# Substitutions in a minibinder against ribosomal protein bS6

A tryptophan stands out from the β-sheet of the target, the bacterial small ribosomal subunit protein bS6. The starting design, a helical minibinder of 74 residues, lays its first helix across this sheet.

Target sequence: MRTYETVVILHPDLIGDELTAQIDKLKGYLEGEQAEILNIDNWGSRKLAYLVRKQPRGTFVLYIYQAPAAAIAEFERRLRIEDSVLKFQTVQLEKGYQAPAEPVAEESEEETASPVAETETAEGEATA

Starting binder sequence: SEEERRTLAEARRIARAFRRHIEFFRNLMSPEDFKEAERLVEEFEKNENDVEIAKRLVEFMGREVRVDKFMFNQ

Computed backbone of the complex, before any changes:
Amino acid sequence: MRTYETVVILHPDLIGDELTAQIDKLKGYLEGEQAEILNIDNWGSRKLAYLVRKQPRGTFVLYIYQAPAAAIAEFERRLRIEDSVLKFQTVQLEKGYQAPAEPVAEESEEETASPVAETETAEGEATA
Amino acid sequence: SEEERRTLAEARRIARAFRRHIEFFRNLMSPEDFKEAERLVEEFEKNENDVEIAKRLVEFMGREVRVDKFMFNQ
Repeated sequence: MRTYETVVILHPDLIGDELTAQIDKLKGYLEGEQAEILNIDNWGSRKLAYLVRKQPRGTFVLYIYQAPAAAIAEFERRLRIEDSVLKFQTVQLEKGYQAPAEPVAEESEEETASPVAETETAEGEATA
Repeated sequence: SEEERRTLAEARRIARAFRRHIEFFRNLMSPEDFKEAERLVEEFEKNENDVEIAKRLVEFMGREVRVDKFMFNQ
């Protein structure tokens, strides 16, 4: 199992409920390949640099998920068949996606690089 | 505030995803959108605690927004 991120460009005419349904449909494709969805980001409709499948715009949606490598080929095959999918790209996240399941305070230990601690209760230093 | 922390975290996710697919976005986003996205990401990365920049990045890239509203100036 590895972590992947797929950017999908959806047809710009998909809006509202139709867009939500298509996003859920593609999510179902991943789940059908036993993928675990970590996040789905909808980046909205944007102008494209070139016509892609005759469209000057597309809606960018990002899927982050964990899946076996074989699932990628099947997912991309399904994406290629979808009329609403203009283009896509999958990358593998080598370091993986940080799952919050373990450390609730993953930013806490060293985050206070500007040591808030200890400095002798600071303010009172002049009059302490 | 929790909402501000959420916005900062979302902006960070967006910035990282943008960089992971930067060539894809460069080739497919309009040059204007790509330049603006790149600018906002760079500004956010220089000051990750700046909620104003994070909000602008999130709005422009939009987890659920169609930020193309203020890009209607043709």

All structures and binding effects described here are computed predictions, and experiments might show otherwise. Substitutions are always in the binder. Each mutant is made from the running best and compared with it, and its substitutions are carried forward only where stated.

## 1. Phe24 to Leu, Met61 to Gln

Phe24, in helix 1, rests on target Val7, Ile9, Phe88 and Gln89. Met61, in helix 3, lies against target Trp43 and hydrogen-bonds through its backbone to target Arg46. With leucine and glutamine in their places, predicted affinity decreases.

Gln61 keeps the contacts of methionine, but Leu24 reaches only Val7 and Gln89. The binder shifts, and although it gains contacts elsewhere, its His21 loses a hydrogen bond to Gln89. Leucine probably covers too little of the sheet, though the two substitutions are not separated.

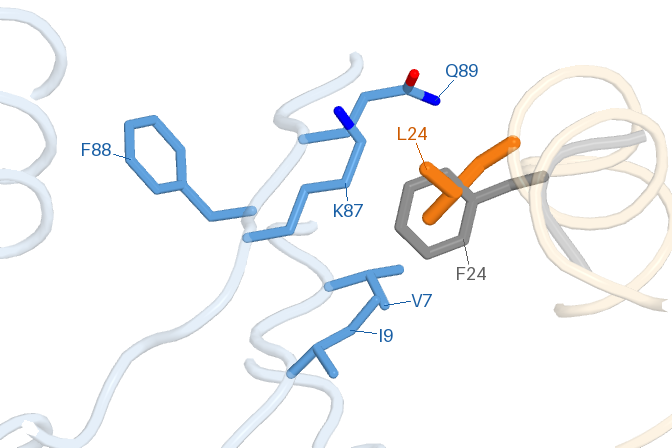
Phe24 to Leu, with the old side chain in gray, the new one in orange, and target Val7, Ile9, Lys87, Phe88 and Gln89 in blue. The close-ups each come from a single predicted structure, whose polar contacts are dashed; only those that persist from model to model count as bonds in the text.

## 2. Val65 to Tyr

Val65, a loop residue with no lasting target contact, becomes tyrosine. The predicted effect is positive, and this mutant becomes the running best.

In a shifted pose, Tyr65 grazes target Trp43, Gly44, Ser45 and Arg46. The long, flat side chain may reach a strand that valine cannot, although such light contacts explain the gain only partly.

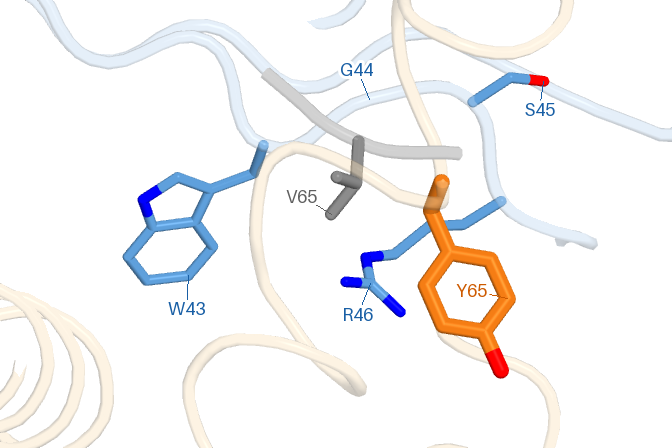
Val65 to Tyr beside target Trp43, Gly44, Ser45 and Arg46, with the old binder overlaid on the new pose.

## 3. Arg66 to Lys

Arg66, in the same loop, touches target Gly44. Lysine is predicted to be tolerated, with essentially no change, and the running best keeps arginine.

The binder shifts and Lys66 has no regular partner, which suggests that the arginine's contact contributes little.

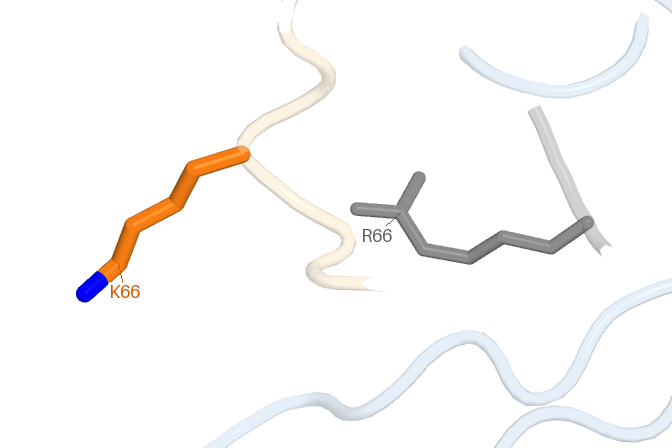
Arg66 to Lys, with the old binder overlaid on the new pose and no target residue near enough to draw.

## 4. Ala17 to Gly, Arg20 to Gln, Phe24 to Met, Phe60 to Ile

In helix 1, Ala17 sits against target Trp43, Arg20 forms a salt bridge with target Glu5 and touches Leu93, and Phe24 covers the patch around target Val7. Binder Phe60, in helix 3, makes a backbone hydrogen bond to target Arg46. Together, the four substitutions are predicted to be damaging.

The binder adopts a different pose. Gly17 and Gln20 only brush the target, Met24 retains just Val7 and Gln89, and Ile60 makes no stable contact. Lost packing and the lost salt bridge could both contribute, and no single substitution can be blamed.

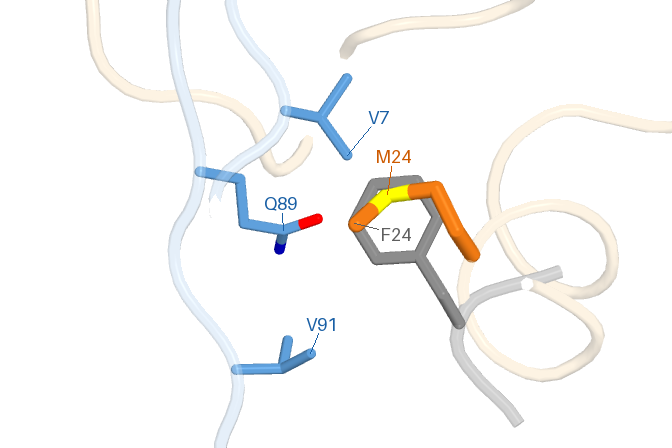
Phe24 to Met near target Val7, Gln89 and Val91, with the old binder overlaid on the new pose.

## 5. Phe60 to Met

Binder Phe60, whose backbone bonds to target Arg46, becomes methionine. Predicted affinity is about unchanged, and phenylalanine stays.

Met60 preserves the hydrogen bond despite a shift in pose. A contact made by the main chain presumably does not require an aromatic side chain.

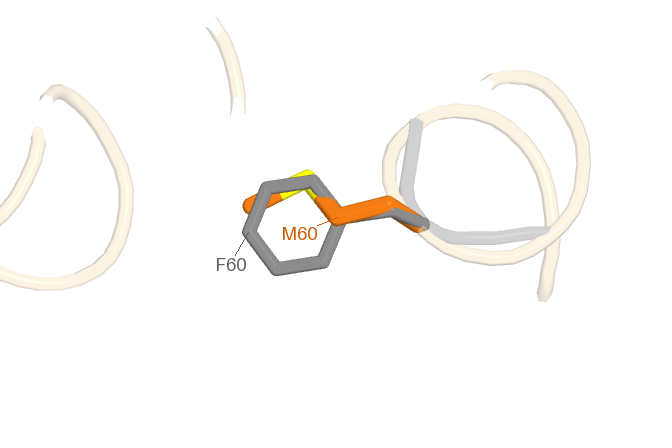
Binder Phe60 to Met, with the old binder overlaid on the new pose and no target residue within drawing range.

## 6. Arg6 to His, Phe24 to Leu, Phe25 to Arg, Phe70 to Ile

Phe24 lies on the sheet, and its helix 1 neighbour Phe25 meets target Val7, Trp43 and Phe60. Arg6, early in that helix, only skims target Glu102, while Phe70, in helix 4, has no regular contact. The predicted effect of replacing all four is strongly negative.

No reliable complex emerges, so new contacts cannot be assigned. Placing a charged arginine on the nonpolar surface under Phe25 is a plausible cause, perhaps compounded by losing the ring at position 24.

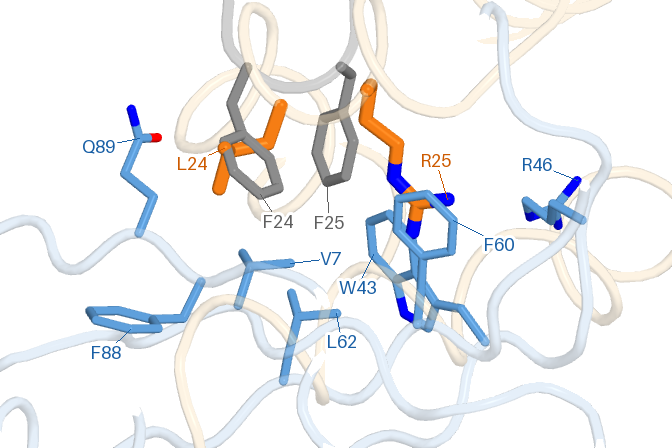
Phe24 to Leu and Phe25 to Arg, overlaid on the earlier pose, near target residues including Val7, Trp43, Phe60 and Phe88.

## 7. Phe25 to Tyr, Asn27 to Ile

Phe25 nestles among target Val7, Trp43 and Phe60, whereas Asn27, late in helix 1, lightly touches target Ala49 and Tyr50. With tyrosine and isoleucine at these positions, predicted affinity decreases sharply.

The binder cannot be placed with confidence. The tyrosine hydroxyl may lack room or a hydrogen-bond partner in this hydrophobic cluster, but an effect of Ile27 is not excluded.

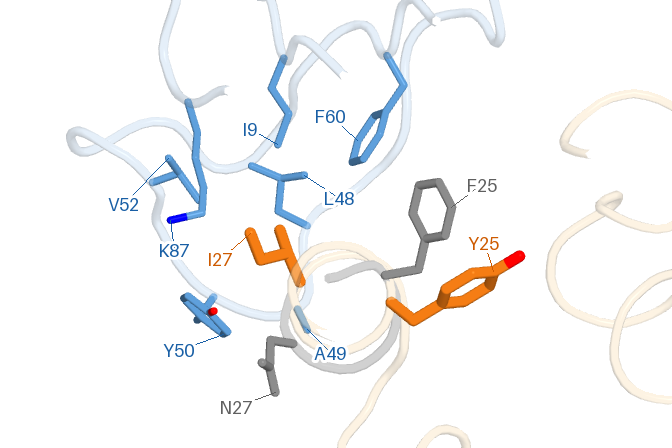
Asn27 to Ile and Phe25 to Tyr, with target residues including Ile9, Ala49, Tyr50 and Phe60.

## 8. Arg13 to Trp, Leu28 to Glu

Arg13, in helix 1, contacts target Pro100. Leu28, at the end of the helix, leans on target Ile9, Tyr50 and Lys87 and shares a backbone hydrogen bond with Ala49. The pair of substitutions has a negative predicted effect.

Yet the shifted complex gains contacts. Trp13 spreads over target Asp41, Leu62, Ile64, Tyr97 and Pro100. Glu28 keeps the leucine's contacts and adds a hydrogen bond to Tyr50 and a salt bridge with Lys87. The contacts therefore do not explain the result. One possibility is that stripping water from a carboxylate beside Ile9 costs more than the new bonds return.

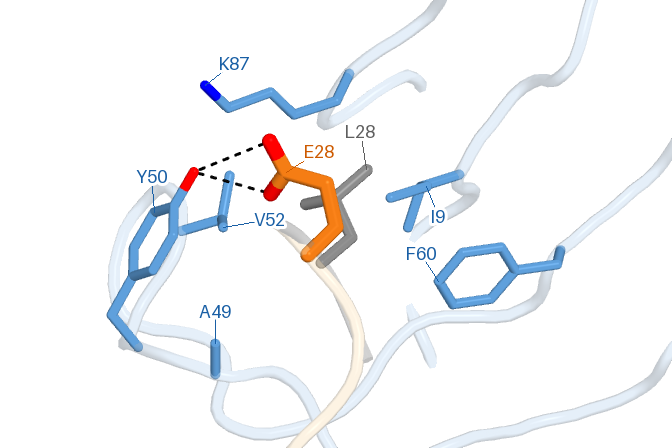
Leu28 to Glu near target Ile9, Ala49, Tyr50 and Lys87, with the old binder overlaid on the new pose.

## 9. Ala17 to Met

Ala17, whose side chain is a single methyl group, packs against target Trp43. Methionine here is predicted to be severely damaging.

No dependable pose is found, and this substitution alone is responsible. The helix probably approaches the tryptophan too closely to fit a long side chain while staying in place.

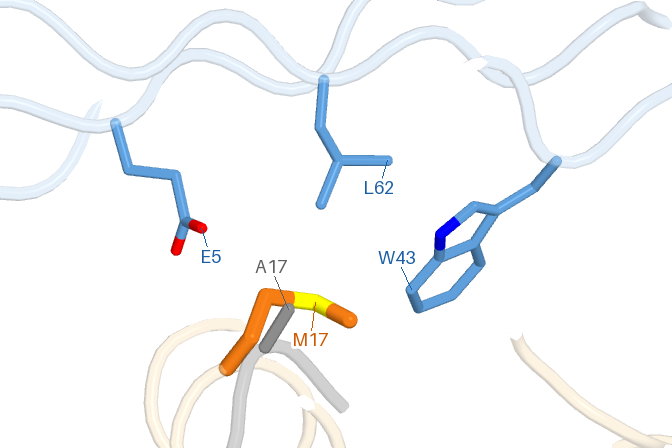
Ala17 to Met beside target Glu5, Trp43 and Leu62.

## 10. Arg6 to Leu, Ala17 to Tyr, Arg20 to Met, Phe70 to Tyr

Ala17 faces target Trp43, and Arg20 pairs with target Glu5 while touching Leu93. Arg6 scarcely reaches target Glu102, and Phe70 has no stable partner. Predicted affinity decreases when all four are replaced.

The binder docks differently. Tyr17 lies on Trp43 and hydrogen-bonds to target Asp41, Met20 meets target Tyr97, and Leu6 and Tyr70 make no lasting contact. A large residue at position 17 can thus be housed, but perhaps only by displacing the helix. Losing the interaction with Glu5 may add to the cost.

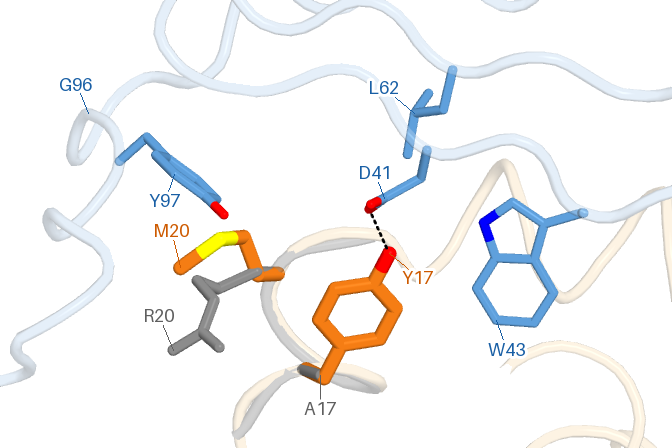
Arg20 to Met and Ala17 to Tyr near target Asp41, Trp43 and Tyr97, with the old binder overlaid on the new pose.

## 11. Arg6 to Asn, Ile14 to Met, Phe24 to Asp, Leu28 to Phe

All four positions lie in helix 1. Arg6 grazes target Glu102, Ile14 rests on target Trp43, and Phe24 and Leu28 cover adjoining patches that share target Ile9. The predicted effect is strongly negative.

The complex is too uncertain to show contacts. Asp24 is the likeliest cause, since it offers a short, charged side chain to a largely hydrophobic surface, although the other substitutions cannot be judged separately.

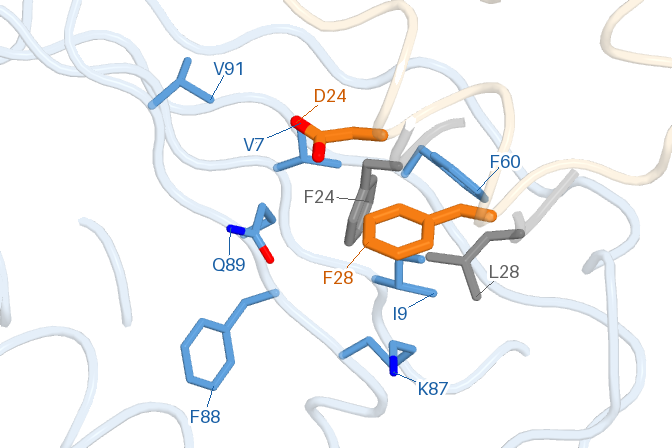
Leu28 to Phe and Phe24 to Asp, with target residues including Val7, Ile9, Lys87 and Phe88.

## 12. Arg16 to Lys, Leu28 to Tyr

Arg16, in helix 1, makes no regular contact, while Leu28 touches target Ile9, Tyr50 and Lys87. The two substitutions are predicted to be advantageous, and both enter the running best.

Tyr28 lies against target Ile9, Val52 and Lys87 and retains the backbone bond to Ala49. The binder shifts, bringing its Phe24 onto target Phe60 as well. Because Lys16 remains without a partner, tyrosine is the likelier contributor, though it is not tested alone. Its ring may suit the nonpolar surface where sheet meets loop.

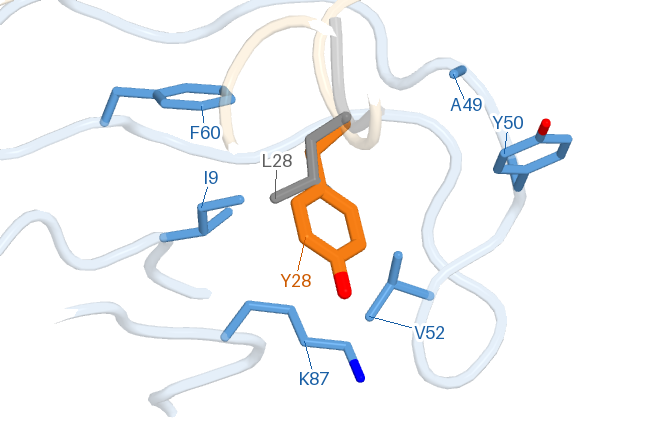
Leu28 to Tyr among target Ile9, Ala49, Tyr50, Val52, Phe60 and Lys87.

## 13. Phe24 to Leu, Tyr28 to Leu

Phe24 now touches target Val7, Ile9, Phe60, Lys87, Phe88 and Gln89, and Tyr28 touches target Ile9, Val52 and Lys87. When both become leucine, predicted affinity decreases greatly.

Leu28 still packs on the target, but Leu24 again reaches only Val7 and Gln89. As the pose shifts, binder His21 loses its hydrogen bond to Gln89, and binder Phe25 and Pro31 leave target Val7 and Ala49, respectively. The resemblance to mutant 1 suggests that the Phe24 ring both fills the site and helps position its neighbours. Removing Tyr28 probably adds to the loss.

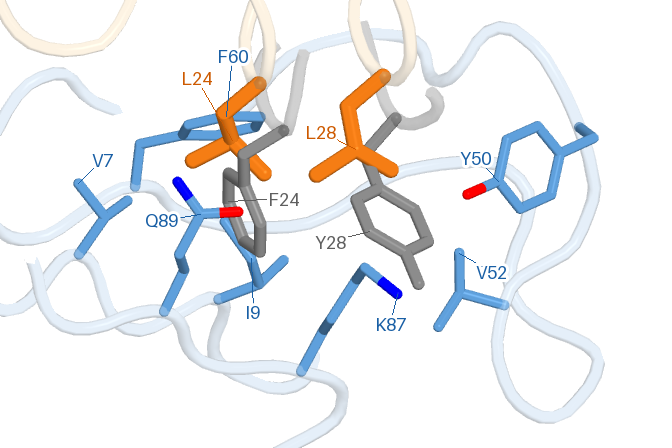
Tyr28 to Leu and Phe24 to Leu, with target residues including Val7, Ile9, Val52 and Gln89.

## 14. Glu2 to Ala, Ala9 to Glu, Arg20 to Asn, Ala37 to Ile

Arg20 forms a salt bridge with target Glu5 and lies along Val91 and Leu93. Glu2 and Ala9, in helix 1, and Ala37, in helix 2, have no stable contacts. Predicted affinity increases, and all four substitutions are carried forward.

Asn20 hydrogen-bonds to Glu5 and still touches Leu93, while the other three positions stay out of the interface. In the shifted pose, binder Arg13 gains a hydrogen bond to the backbone of target Gln98, and binder Phe24 leaves target Phe60. A neutral amide appears able to partner Glu5, but the source of the gain is unresolved.

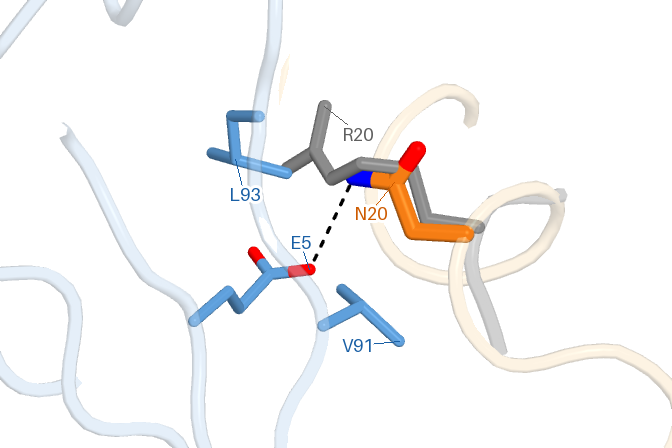
Arg20 to Asn beside target Glu5, Val91 and Leu93.

## 15. Phe24 to Arg

Phe24, which covers target Val7, Ile9, Lys87, Phe88 and Gln89, becomes arginine. The substitution is predicted to be highly damaging.

No trustworthy placement of the binder remains. Arginine would remove the aromatic ring and bring a positive charge onto nonpolar residues next to Lys87, both of which are likely to be unfavorable.

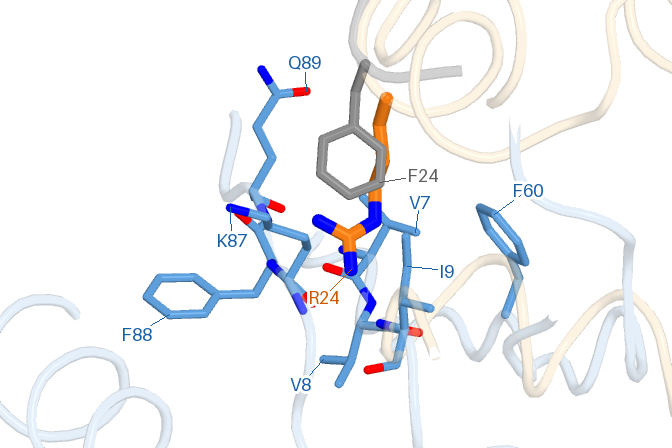
Phe24 to Arg, overlaid on the earlier pose, near target residues including Val7, Ile9, Lys87 and Phe88.

## 16. Glu10 to Tyr

Glu10, in helix 1, lies close to the similarly charged target Asp41. The predicted effect of tyrosine here is negative.

Tyr10 makes only glancing contact with target Asp41, Asn42 and Trp43. The binder shifts, and its Arg13 trades the bond to target Gln98 for a salt bridge with Asp41. Glu10 may help orient Arg13, so relieving an apparent repulsion need not help.

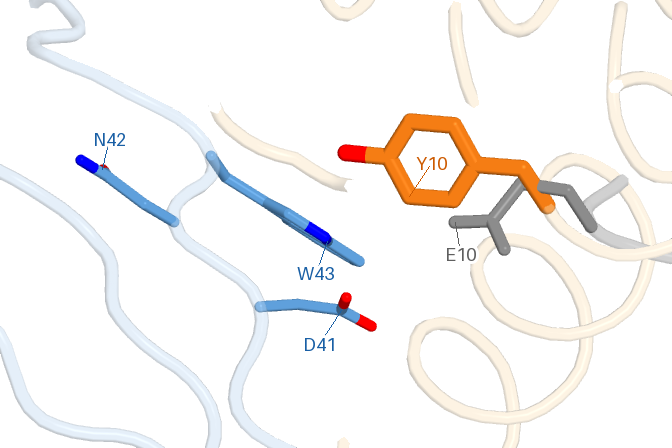
Glu10 to Tyr beside target Asp41, Asn42 and Trp43.

## 17. Arg6 to Tyr, Ile14 to Phe, Met29 to Glu, Asp68 to Ile

Ile14 rests on target Trp43, and Met29, in the loop after helix 1, on target Phe60. Arg6 and the helix 4 residue Asp68 have no regular partners. With these four substitutions, predicted affinity decreases steeply.

Phe14 still meets Trp43, and Tyr6 and Ile68 remain unengaged, but Glu29 leaves target Phe60 for a salt bridge with target Arg46. The shifted binder gains some contacts while losing those of its Phe25 with Val7, its Phe60 with Arg46 and its Arg13 with Gln98. A charge at position 29 may disturb the hydrophobic cluster, although the bulkier Phe14 could also contribute.

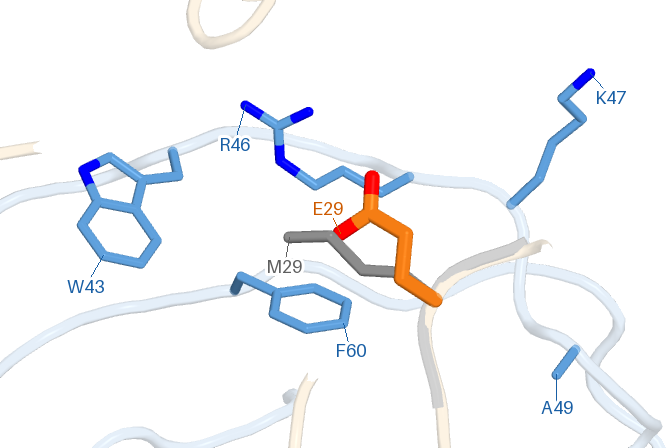
Met29 to Glu among target Trp43, Arg46, Lys47, Ala49 and Phe60.

## The overall best design

Mutant 14 is the overall best, and its predicted binding is far better than that of the starting design. It carries Glu2 to Ala, Ala9 to Glu, Arg16 to Lys, Arg20 to Asn, Leu28 to Tyr, Ala37 to Ile and Val65 to Tyr.

Final binder sequence: SAEERRTLEEARRIAKAFRNHIEFFRNYMSPEDFKEIERLVEEFEKNENDVEIAKRLVEFMGREYRVDKFMFNQ

Its interface is modelled with confidence. Binder Tyr28 rests on target Ile9, Tyr50 and Lys87, and binder Tyr65 on target Gly44 and Ser45.

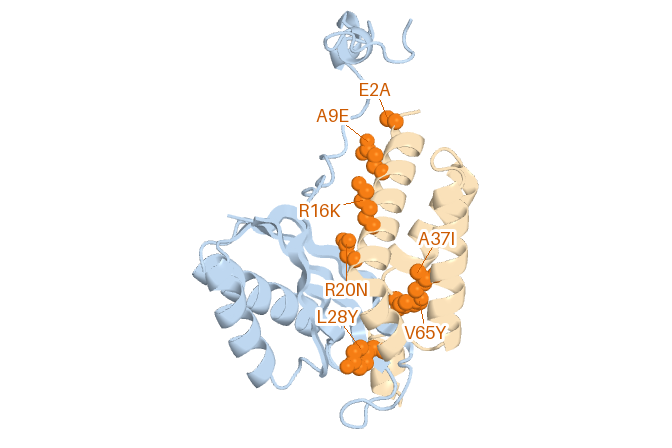
The whole final complex, with the target in pale blue, the binder in pale orange and side chains that differ from the start as orange spheres.

## What this target wants from a binder

The predictions favor a helix that presents aromatic rings to the hydrophobic middle of the sheet, with binder Phe24 on target Val7, Ile9 and Phe88, and binder Phe25 on target Val7, Trp43 and Phe60. Every mutant that alters either ring fares worse, although only position 24 is tested alone. Target Trp43 is best met by the binder's small Ala17, supported by its nonpolar Ile14 and Met61.

Around this core, the predictions favor polar partners for target Glu5 and Gln89: binder His21 bonds to both, and binder Asn20 to Glu5. They also favor tyrosine at binder position 65 and probably at 28, along with keeping Glu10, Arg13 and Met29. Backbone hydrogen bonds to target Arg46, Lys47 and Ala49 line the edge of the site, and conservative substitutions at binder positions 60 and 66 are tolerated.

The predictions argue against charged or smaller side chains at binder position 24 and against bulk at position 17. Less certainly, because the evidence comes from combined substitutions, they disfavor polar groups at position 25 and acidic residues at 28 or 29, even where these form new salt bridges.